# Design review: a minibinder against a Caenispirillum glutathione S-transferase domain protein

The surface covered by the binder on this Caenispirillum glutathione S-transferase domain protein consisted of a largely nonpolar helical patch, a neighbouring strand, and a C-terminal loop mixing acidic and hydrophobic residues. All structures and effects on binding were computed, not measured, with each outcome resting on how a structure prediction model rated the interface.

Target sequence: MRPIYHLCLQDAWQDAAAAGVYEGSDLDRRDGFIHCSTGDQVAETAARYFPGTDLMLLTIDSTQVEGEVKWEENPRGVFPHIYGRVPLMAVTAVEFLRWTGERHDIPFLFD

Starting binder, 72 residues: MGRKVPVNGSKVDPKVRKAIDEAIEEALREDPSVEKIKVLVQPPRGRRKSTIVWIVLFYPDKKPEVIRLEVR

In the starting model, the binder's sheet laid L40, W54, V56 and F58 across the region around target W13 and L88. A binder loop carrying R45, R47 and R48 reached toward target E95, R98 and D105. Each round mutated the working design, meaning the best binder up to that point.

## Round 1: P6E, Q42T, F58W

Binder Q42, on the second strand, rested on target V94, and F58, on the third, met target L88. Binder P6 had no stable partner. The variant scored level with the starting design, which was retained.

In a shifted pose, T42 packed against target A93 and hydrogen-bonded to the V94 backbone. W58 bonded to the backbone of target A18, and E6 grazed target M89. Binder K38 lost its backbone bonds to target M89 and V91, so gains and losses may have cancelled.

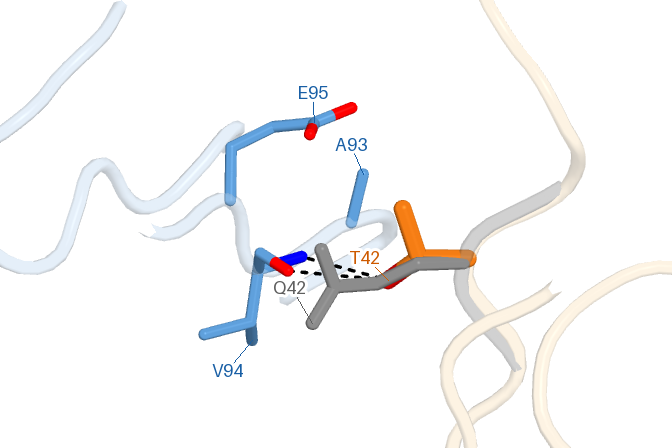
Q42T beside target A93, V94 and E95, with the old binder overlaid on the new pose (old side chain gray, new orange, target residues blue). Throughout, dashed lines are the polar contacts of just the one model drawn; the text goes by what most predictions agree on, which may be fewer bonds.

## Round 2: S10K, D13P, Q42T

The replacement of Q42, which lay against target V94, was combined with mutations at binder S10 and D13, loop residues without lasting target contacts. This set was predicted to bind worse and was dropped.

T42 again engaged target A93 and V94, while K10 and P13 found no partner. Binder R47 lost its packing with target R98, and binder P64 with target A19. Proline may have constrained the loop unfavourably, but the contacts gave no clear cause.

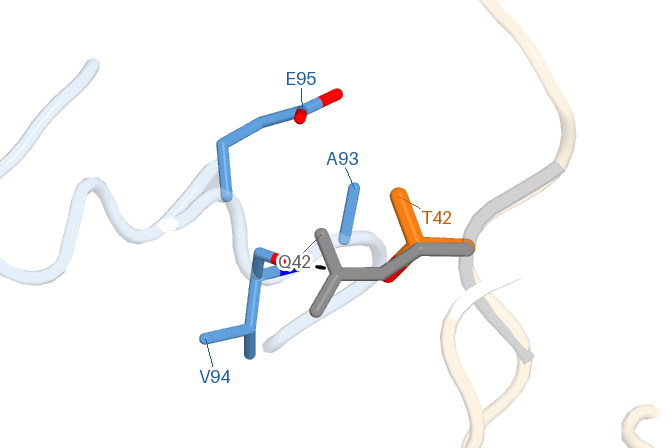
Q42T near target A93, V94 and E95, with the old binder superposed on the new pose.

## Round 3: G9R, Q42T, F58W

Binder G9 sat in a loop with no regular target contact, whereas Q42 and F58 touched target V94 and L88, respectively. Mutating all three gave a design that scored far below the working design.

The model could not place this binder reliably. Since Q42T and F58W had been tolerated in round 1, the difference lay in adding G9R, omitting P6E, or both.

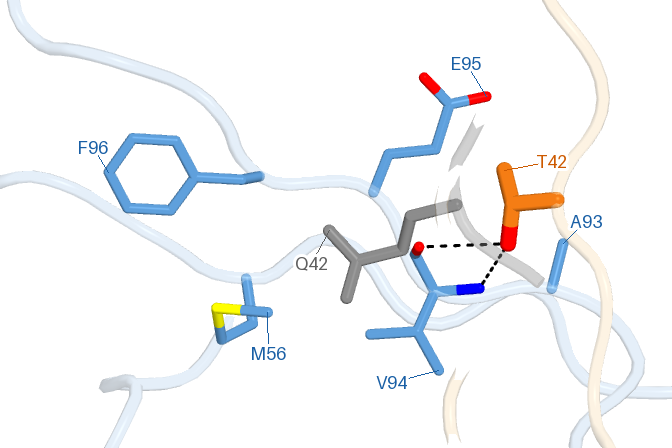
Q42T with target M56 and the stretch from A93 to F96.

## Round 4: Q42I, R47D, P64Y

Before mutation, binder Q42 met target V94, binder R47 lay against the like-charged target R98, and binder P64 covered target A18 and A19. The replacements were expected to hurt binding greatly and were discarded.

No trustworthy pose emerged. Exchanging a compact loop proline for tyrosine might have disturbed the fit at the alanine patch, although either other mutation could have been responsible.

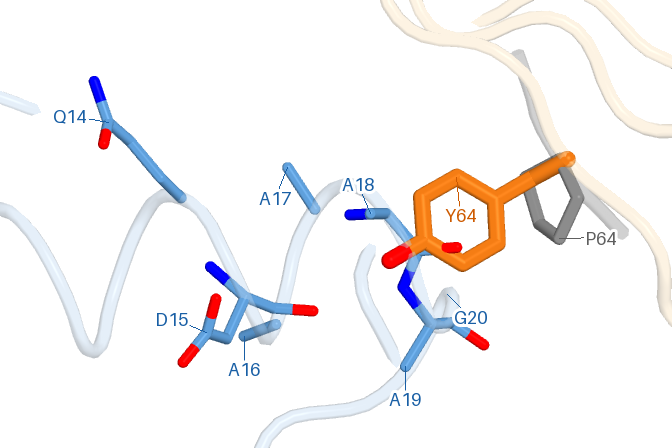
P64Y beside target Q14 through G20, with the variant overlaid on the earlier pose.

## Round 5: R47D, R48Y, F58T

This round altered binder R47, next to target R98, along with R48, salt-bridged to target E95, and F58, seated on target L88. Predicted binding was much worse, so the working design stood.

D47 formed a salt bridge with target R98, and Y48 leaned on target F96, but T58 made no lasting contact. The bridges from position 48 to target E95 and from binder R45 to target D105 disappeared. Relieving a charge repulsion apparently could not repay the lost ion pairs and nonpolar packing.

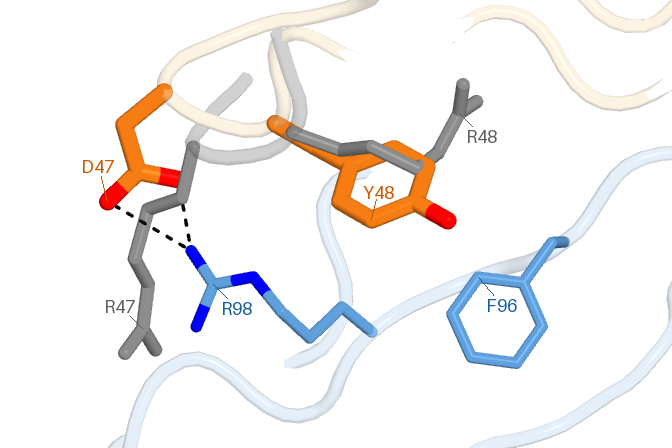
R48Y and R47D near target F96 and R98, with the old binder placed on the new pose.

## Round 6: R45L, R47G

Binder R45 had formed salt bridges with target E95 and D105, bonded to the backbone of target F96 and D105, and rested on target P107. Binder R47 adjoined target R98. The double mutant scored far below the working design.

Its placement was uncertain. Leucine cannot reproduce arginine's polar interactions, and glycine adds flexibility, so the loop probably lost its hold on this acidic region.

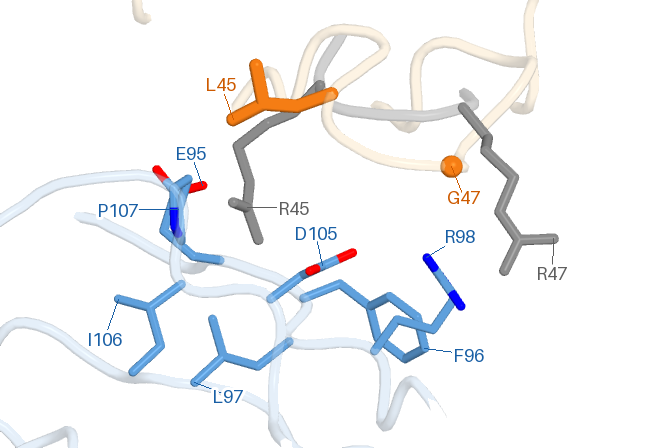
R45L and R47G among target E95, F96, R98, D105 and P107.

## Round 7: K36I, R47W, P64V

Hydrophobic side chains replaced binder K36, R47 and P64, which had touched target M89, R98 and the A18–A19 pair, respectively. The variant was predicted to bind far worse and was set aside.

Without a dependable pose, the loss could not be traced to one position. Extra hydrophobicity alone did not appear sufficient for this partly nonpolar site.

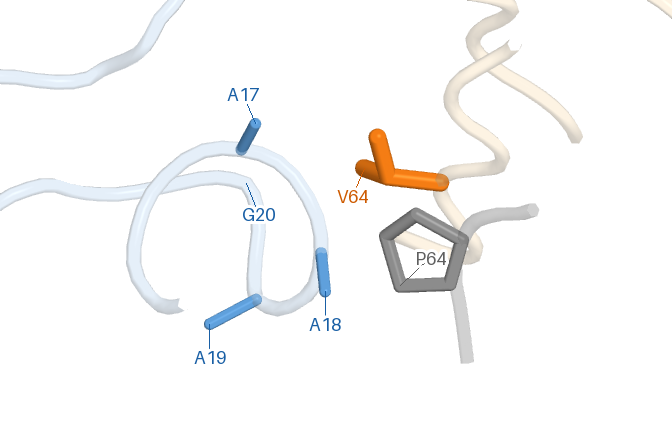
P64V next to target A17, A18, A19 and G20.

## Round 8: Q42T, R68F

Binder Q42 contacted target V94, while R68, on the fourth strand, had no consistent partner. Their mutations were expected to help, and both entered the working design.

The pose shifted, with T42 against target A93 and bonded to the V94 backbone, and F68 against target F96. Binder R45 reached target F108 and the L109 backbone. Binder K38 traded its backbone bonds to target M89 and V91 for packing on target L88. Q42T had brought no net gain in earlier combinations, making the new aromatic pairing a plausible contributor, though neither mutation was tested alone.

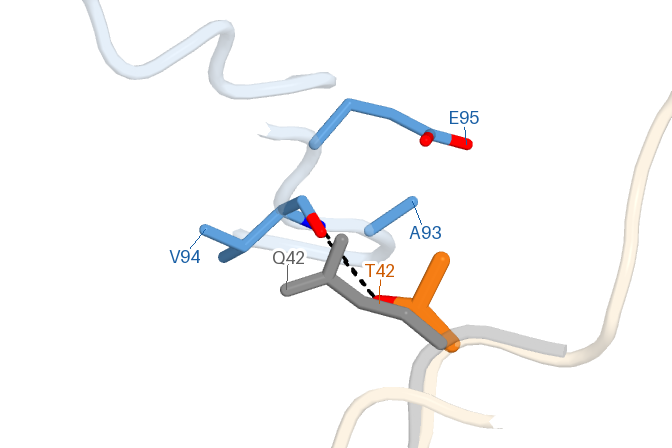
Q42T along target A93, V94 and E95, with the old binder fitted to the new pose.

## Round 9: K38I, G46D, F68S

In the new working design, binder K38 lay on target L88, binder G46 brushed target P107 and F108, and binder F68 met target F96. The variant scored far below it.

I38 kept the contact with target L88, and D46 packed against target P107 and F108, bonding to the latter's backbone. However, S68 lost target F96, and binder L40 left target V91, T92 and V94. The lost hydrophobic packing probably outweighed the loop's gains.

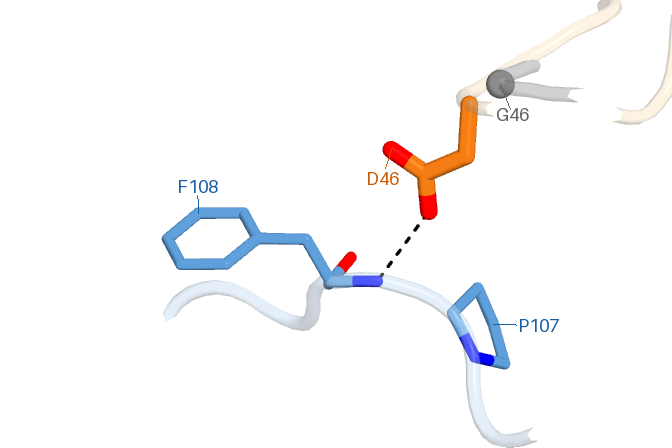
G46D beside target P107 and F108.

## Round 10: K18R, L28Y, T42Q

Binder T42, which engaged target A93 and the V94 backbone, reverted to glutamine. Binder K18 and L28, helix residues without steady target contacts, changed too. The combination was expected to hurt substantially and was not kept.

Q42 packed against target V94 and E95 without the hydrogen bond. The pose moved, restoring binder K38's original contacts and separating binder R45 from target F108 and L109. This suggested that threonine supported the newer pose, although the helix mutations may also have mattered.

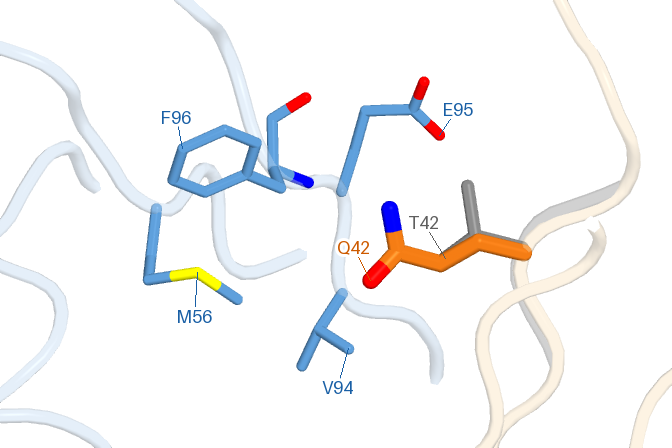
T42Q near target M56, V94, E95 and F96, with the old binder overlaid on the new pose.

## Round 11: L40E, I52V

Binder L40 nestled among target W13, V91, T92 and V94, and binder I52 touched target F96. With both replaced, the binder was predicted to bind much worse than the working design.

The model found no convincing arrangement. Burying glutamate's charge in nonpolar surroundings seemed a likelier cause than the small trim at position 52.

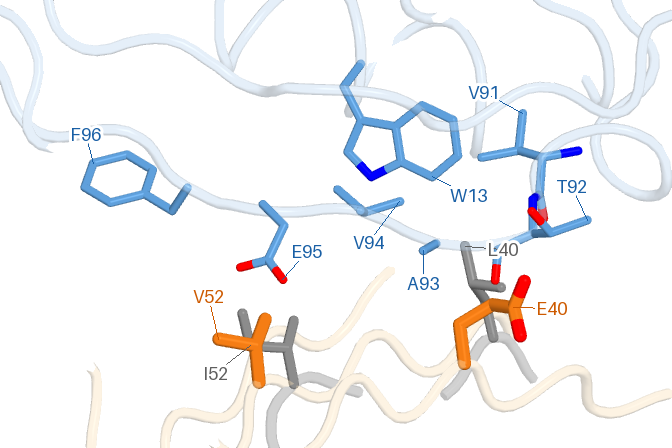
L40E and I52V with target W13 and V91 through F96.

## Round 12: R47E, F68E

By now binder R47 formed a salt bridge with target D105 and hydrogen bonds with the backbone of target I106 and P107. Binder F68 rested on target F96. Glutamate at both positions scored far below the working design.

No pose could be trusted. E47 would plausibly repel target D105, while E68 would be a poor partner for an aromatic ring.

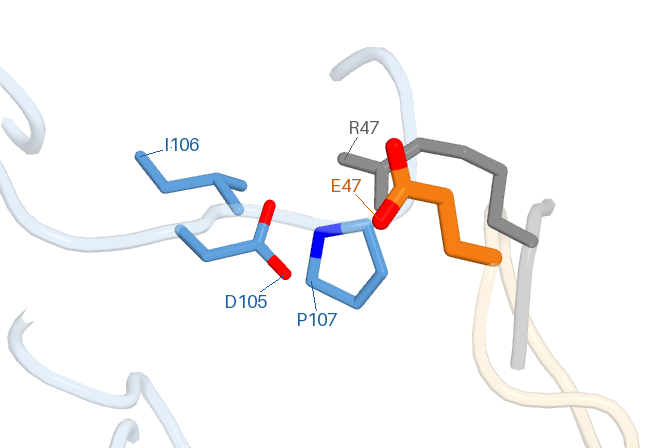
R47E near target D105, I106 and P107, with the variant superposed on the earlier pose.

## Round 13: V12I, K38A, F58W

Binder V12 had no persistent target contact, K38 leaned on target L88, and binder F58 only skimmed target A17 and A18. The variant was predicted to bind better and became the working design.

W58 packed against target A18 and bonded to its backbone, A38 barely reached target L88, and I12 remained unengaged. Tryptophan offers a ring NH that phenylalanine lacks, which may have helped. F58W had brought no net gain in rounds 1 and 3, so any benefit probably depended on context, perhaps including the smaller residue at 38.

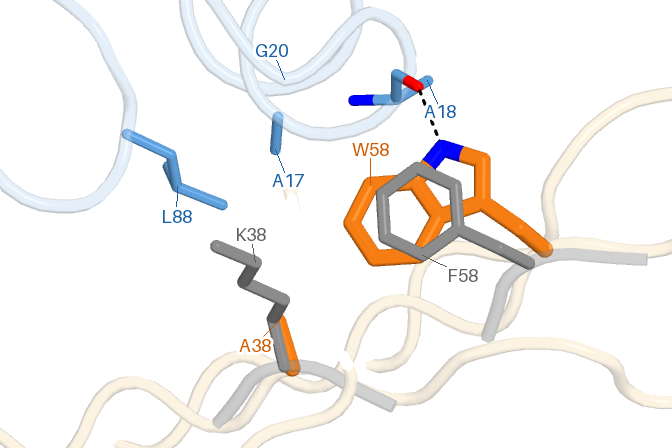
F58W and K38A with target A17, A18, G20 and L88.

## Round 14: M1L, I52V, F68A

Binder I52 and F68 both touched target F96, whereas binder M1 had no stable partner. These mutations were expected to hurt and were left behind.

V52 still reached target F96, but A68 did not, and L1 added no contact. As in round 9, removing the ring at 68 was a likely cost.

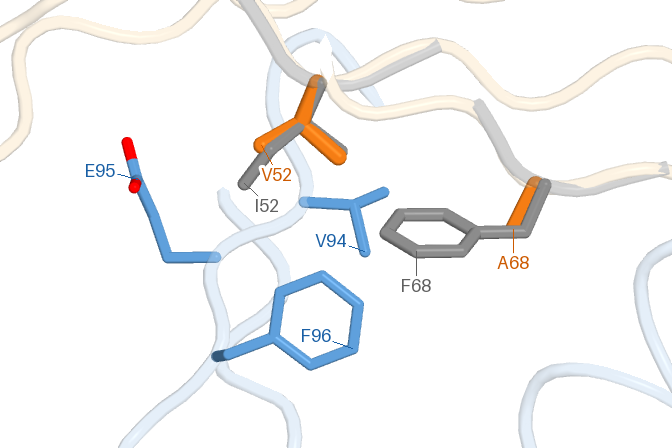
I52V and F68A beside target V94, E95 and F96.

## Round 15: T42Y, R47L, W54L

Binder T42 held target A93 and V94, binder R47 engaged target D105 through P107, and binder W54 covered target W13, Q14 and V94. The triple mutant scored far below the working design.

Its position on the target was unresolved. Crowding at 42, a lost salt bridge at 47 and reduced packing at 54 were all possible causes.

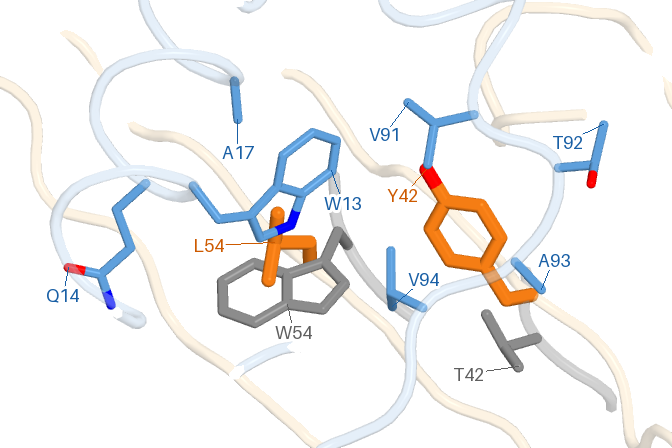
T42Y and W54L near target W13, Q14, A17 and V91 through V94.

## Round 16: G9R, V53I

Neither binder G9, in a loop, nor V53, on the third strand, had a lasting target contact. Predicted binding was essentially unchanged, and the working design stayed as it was.

R9 and I53 also found no partner, consistent with that result. The tolerance of G9R here suggested that round 3's loss depended on the surrounding sequence.

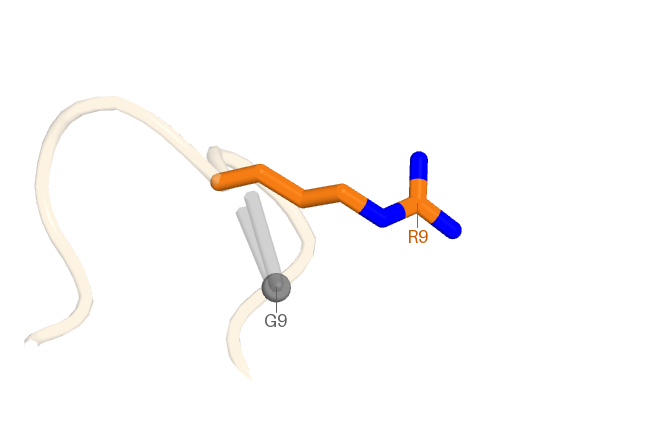
G9R, with no target residue near enough to be drawn.

## Round 17: P6E, G9R, K11N

Binder P6, on the first strand, and G9 and K11, in the following loop, all lacked steady target contacts. The variant scored above the working design, and all three mutations were carried forward.

E6 packed against target M89, and R9 bonded to the backbone of target T92, while N11 stayed unengaged. Unchanged binder N8 gained target M89 and a bond to the V91 backbone. Binder W58 reached target G20, though binder R48 left target P107. P6E and G9R had each appeared without a net gain, so the mutations may have acted together to recruit this segment.

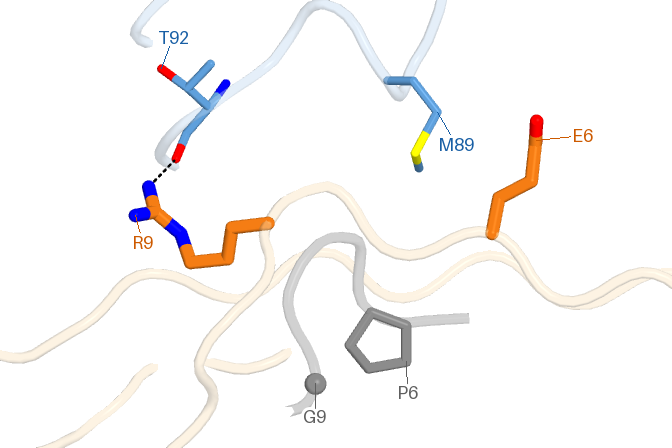
P6E and G9R by target M89 and T92, with the old binder laid over the new pose.

## Round 18: E6G, L40F, W54Y

Binder E6 touched target M89, and binder L40 sat among target W13, L88, M89 and V91. Binder W54 spanned target W13, Q14, V94 and F96. The replacements were predicted to make binding far worse and were rejected.

G6 lost its contact, and F40 retained only target W13 and L88. Y54 gained target M56 but lost Q14 and F96. Binder N8 also released target M89 and V91, and binder I52 released target F96. The central patch appeared to require particular shapes as well as hydrophobicity, though glycine may also have loosened the first strand.

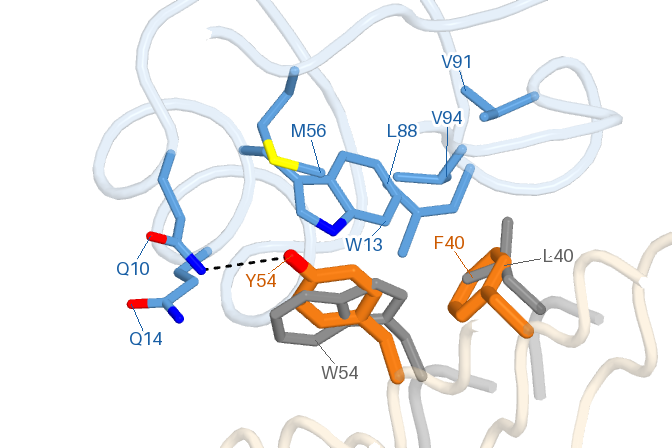
W54Y and L40F among target W13, Q14, M56, L88, V91 and V94.

## Round 19: L40T, T42H, W54Y

Binder L40 and W54, both packed around target W13, were mutated together with T42, the partner of target A93 and V94. The result scored far below the working design and was not adopted.

T40 kept only target L88 and M89, and H42 touched target A93 and V94 without the backbone bond. Y54 packed against and hydrogen-bonded to target W13 but lacked tryptophan's wider reach. That new bond probably could not compensate for thinner packing and lost backbone bonds, including those from binder N8 and R45.

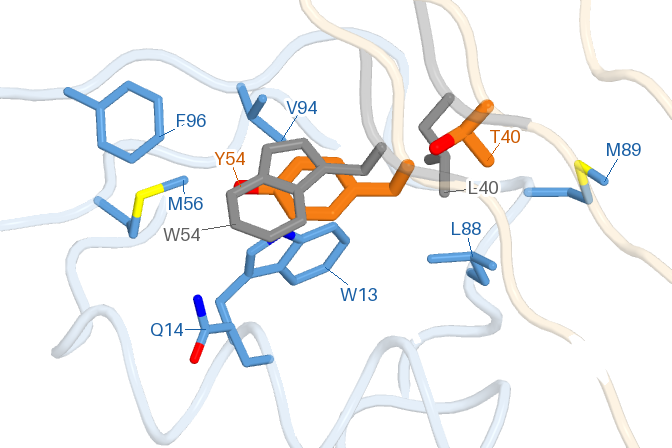
W54Y and L40T with target W13, Q14, L88, M89, V94 and F96.

## The final design and what the predictions favoured

The best design came from round 17 and scored far above the start, with a confidently modelled interface. It carried P6E, G9R, K11N, V12I, K38A, Q42T, F58W and R68F.

Final sequence: MGRKVEVNRSNIDPKVRKAIDEAIEEALREDPSVEKIAVLVTPPRGRRKSTIVWIVLWYPDKKPEVIFLEVR

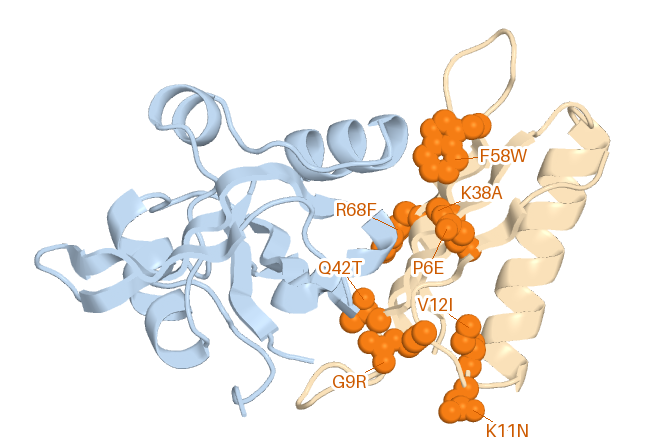
The final complex, with the target pale blue, the binder pale orange and side chains that differ from the start as orange spheres.

Because mutations always came in groups, preferences at single positions remained inferences. The predictions favoured a closely fitted nonpolar centre, with binder L40 against target W13, L88, M89 and V91, and binder W54 stretching from target W13 to F96. Flanking it, they favoured binder I52 and an aromatic F68 on target F96, and binder W58 at target A18 together with a small residue at 38.

The preferred polar contacts often involved the target's backbone: binder T42, N8 and R9 bonded to target V94, V91 and T92, respectively, with binder E6 packed nearby on target M89. The acidic edge suited arginines, with binder R45, R47 and R48 pairing with target D111, D105 and E95, respectively.

The predictions disfavoured combinations that put a charged, polar or aromatic residue at binder position 40, enlarged T42, shrank W54, removed the ring at 68, or stripped arginines from the loop. A new salt bridge or hydrogen bond did not rescue variants that gave up established hydrophobic packing.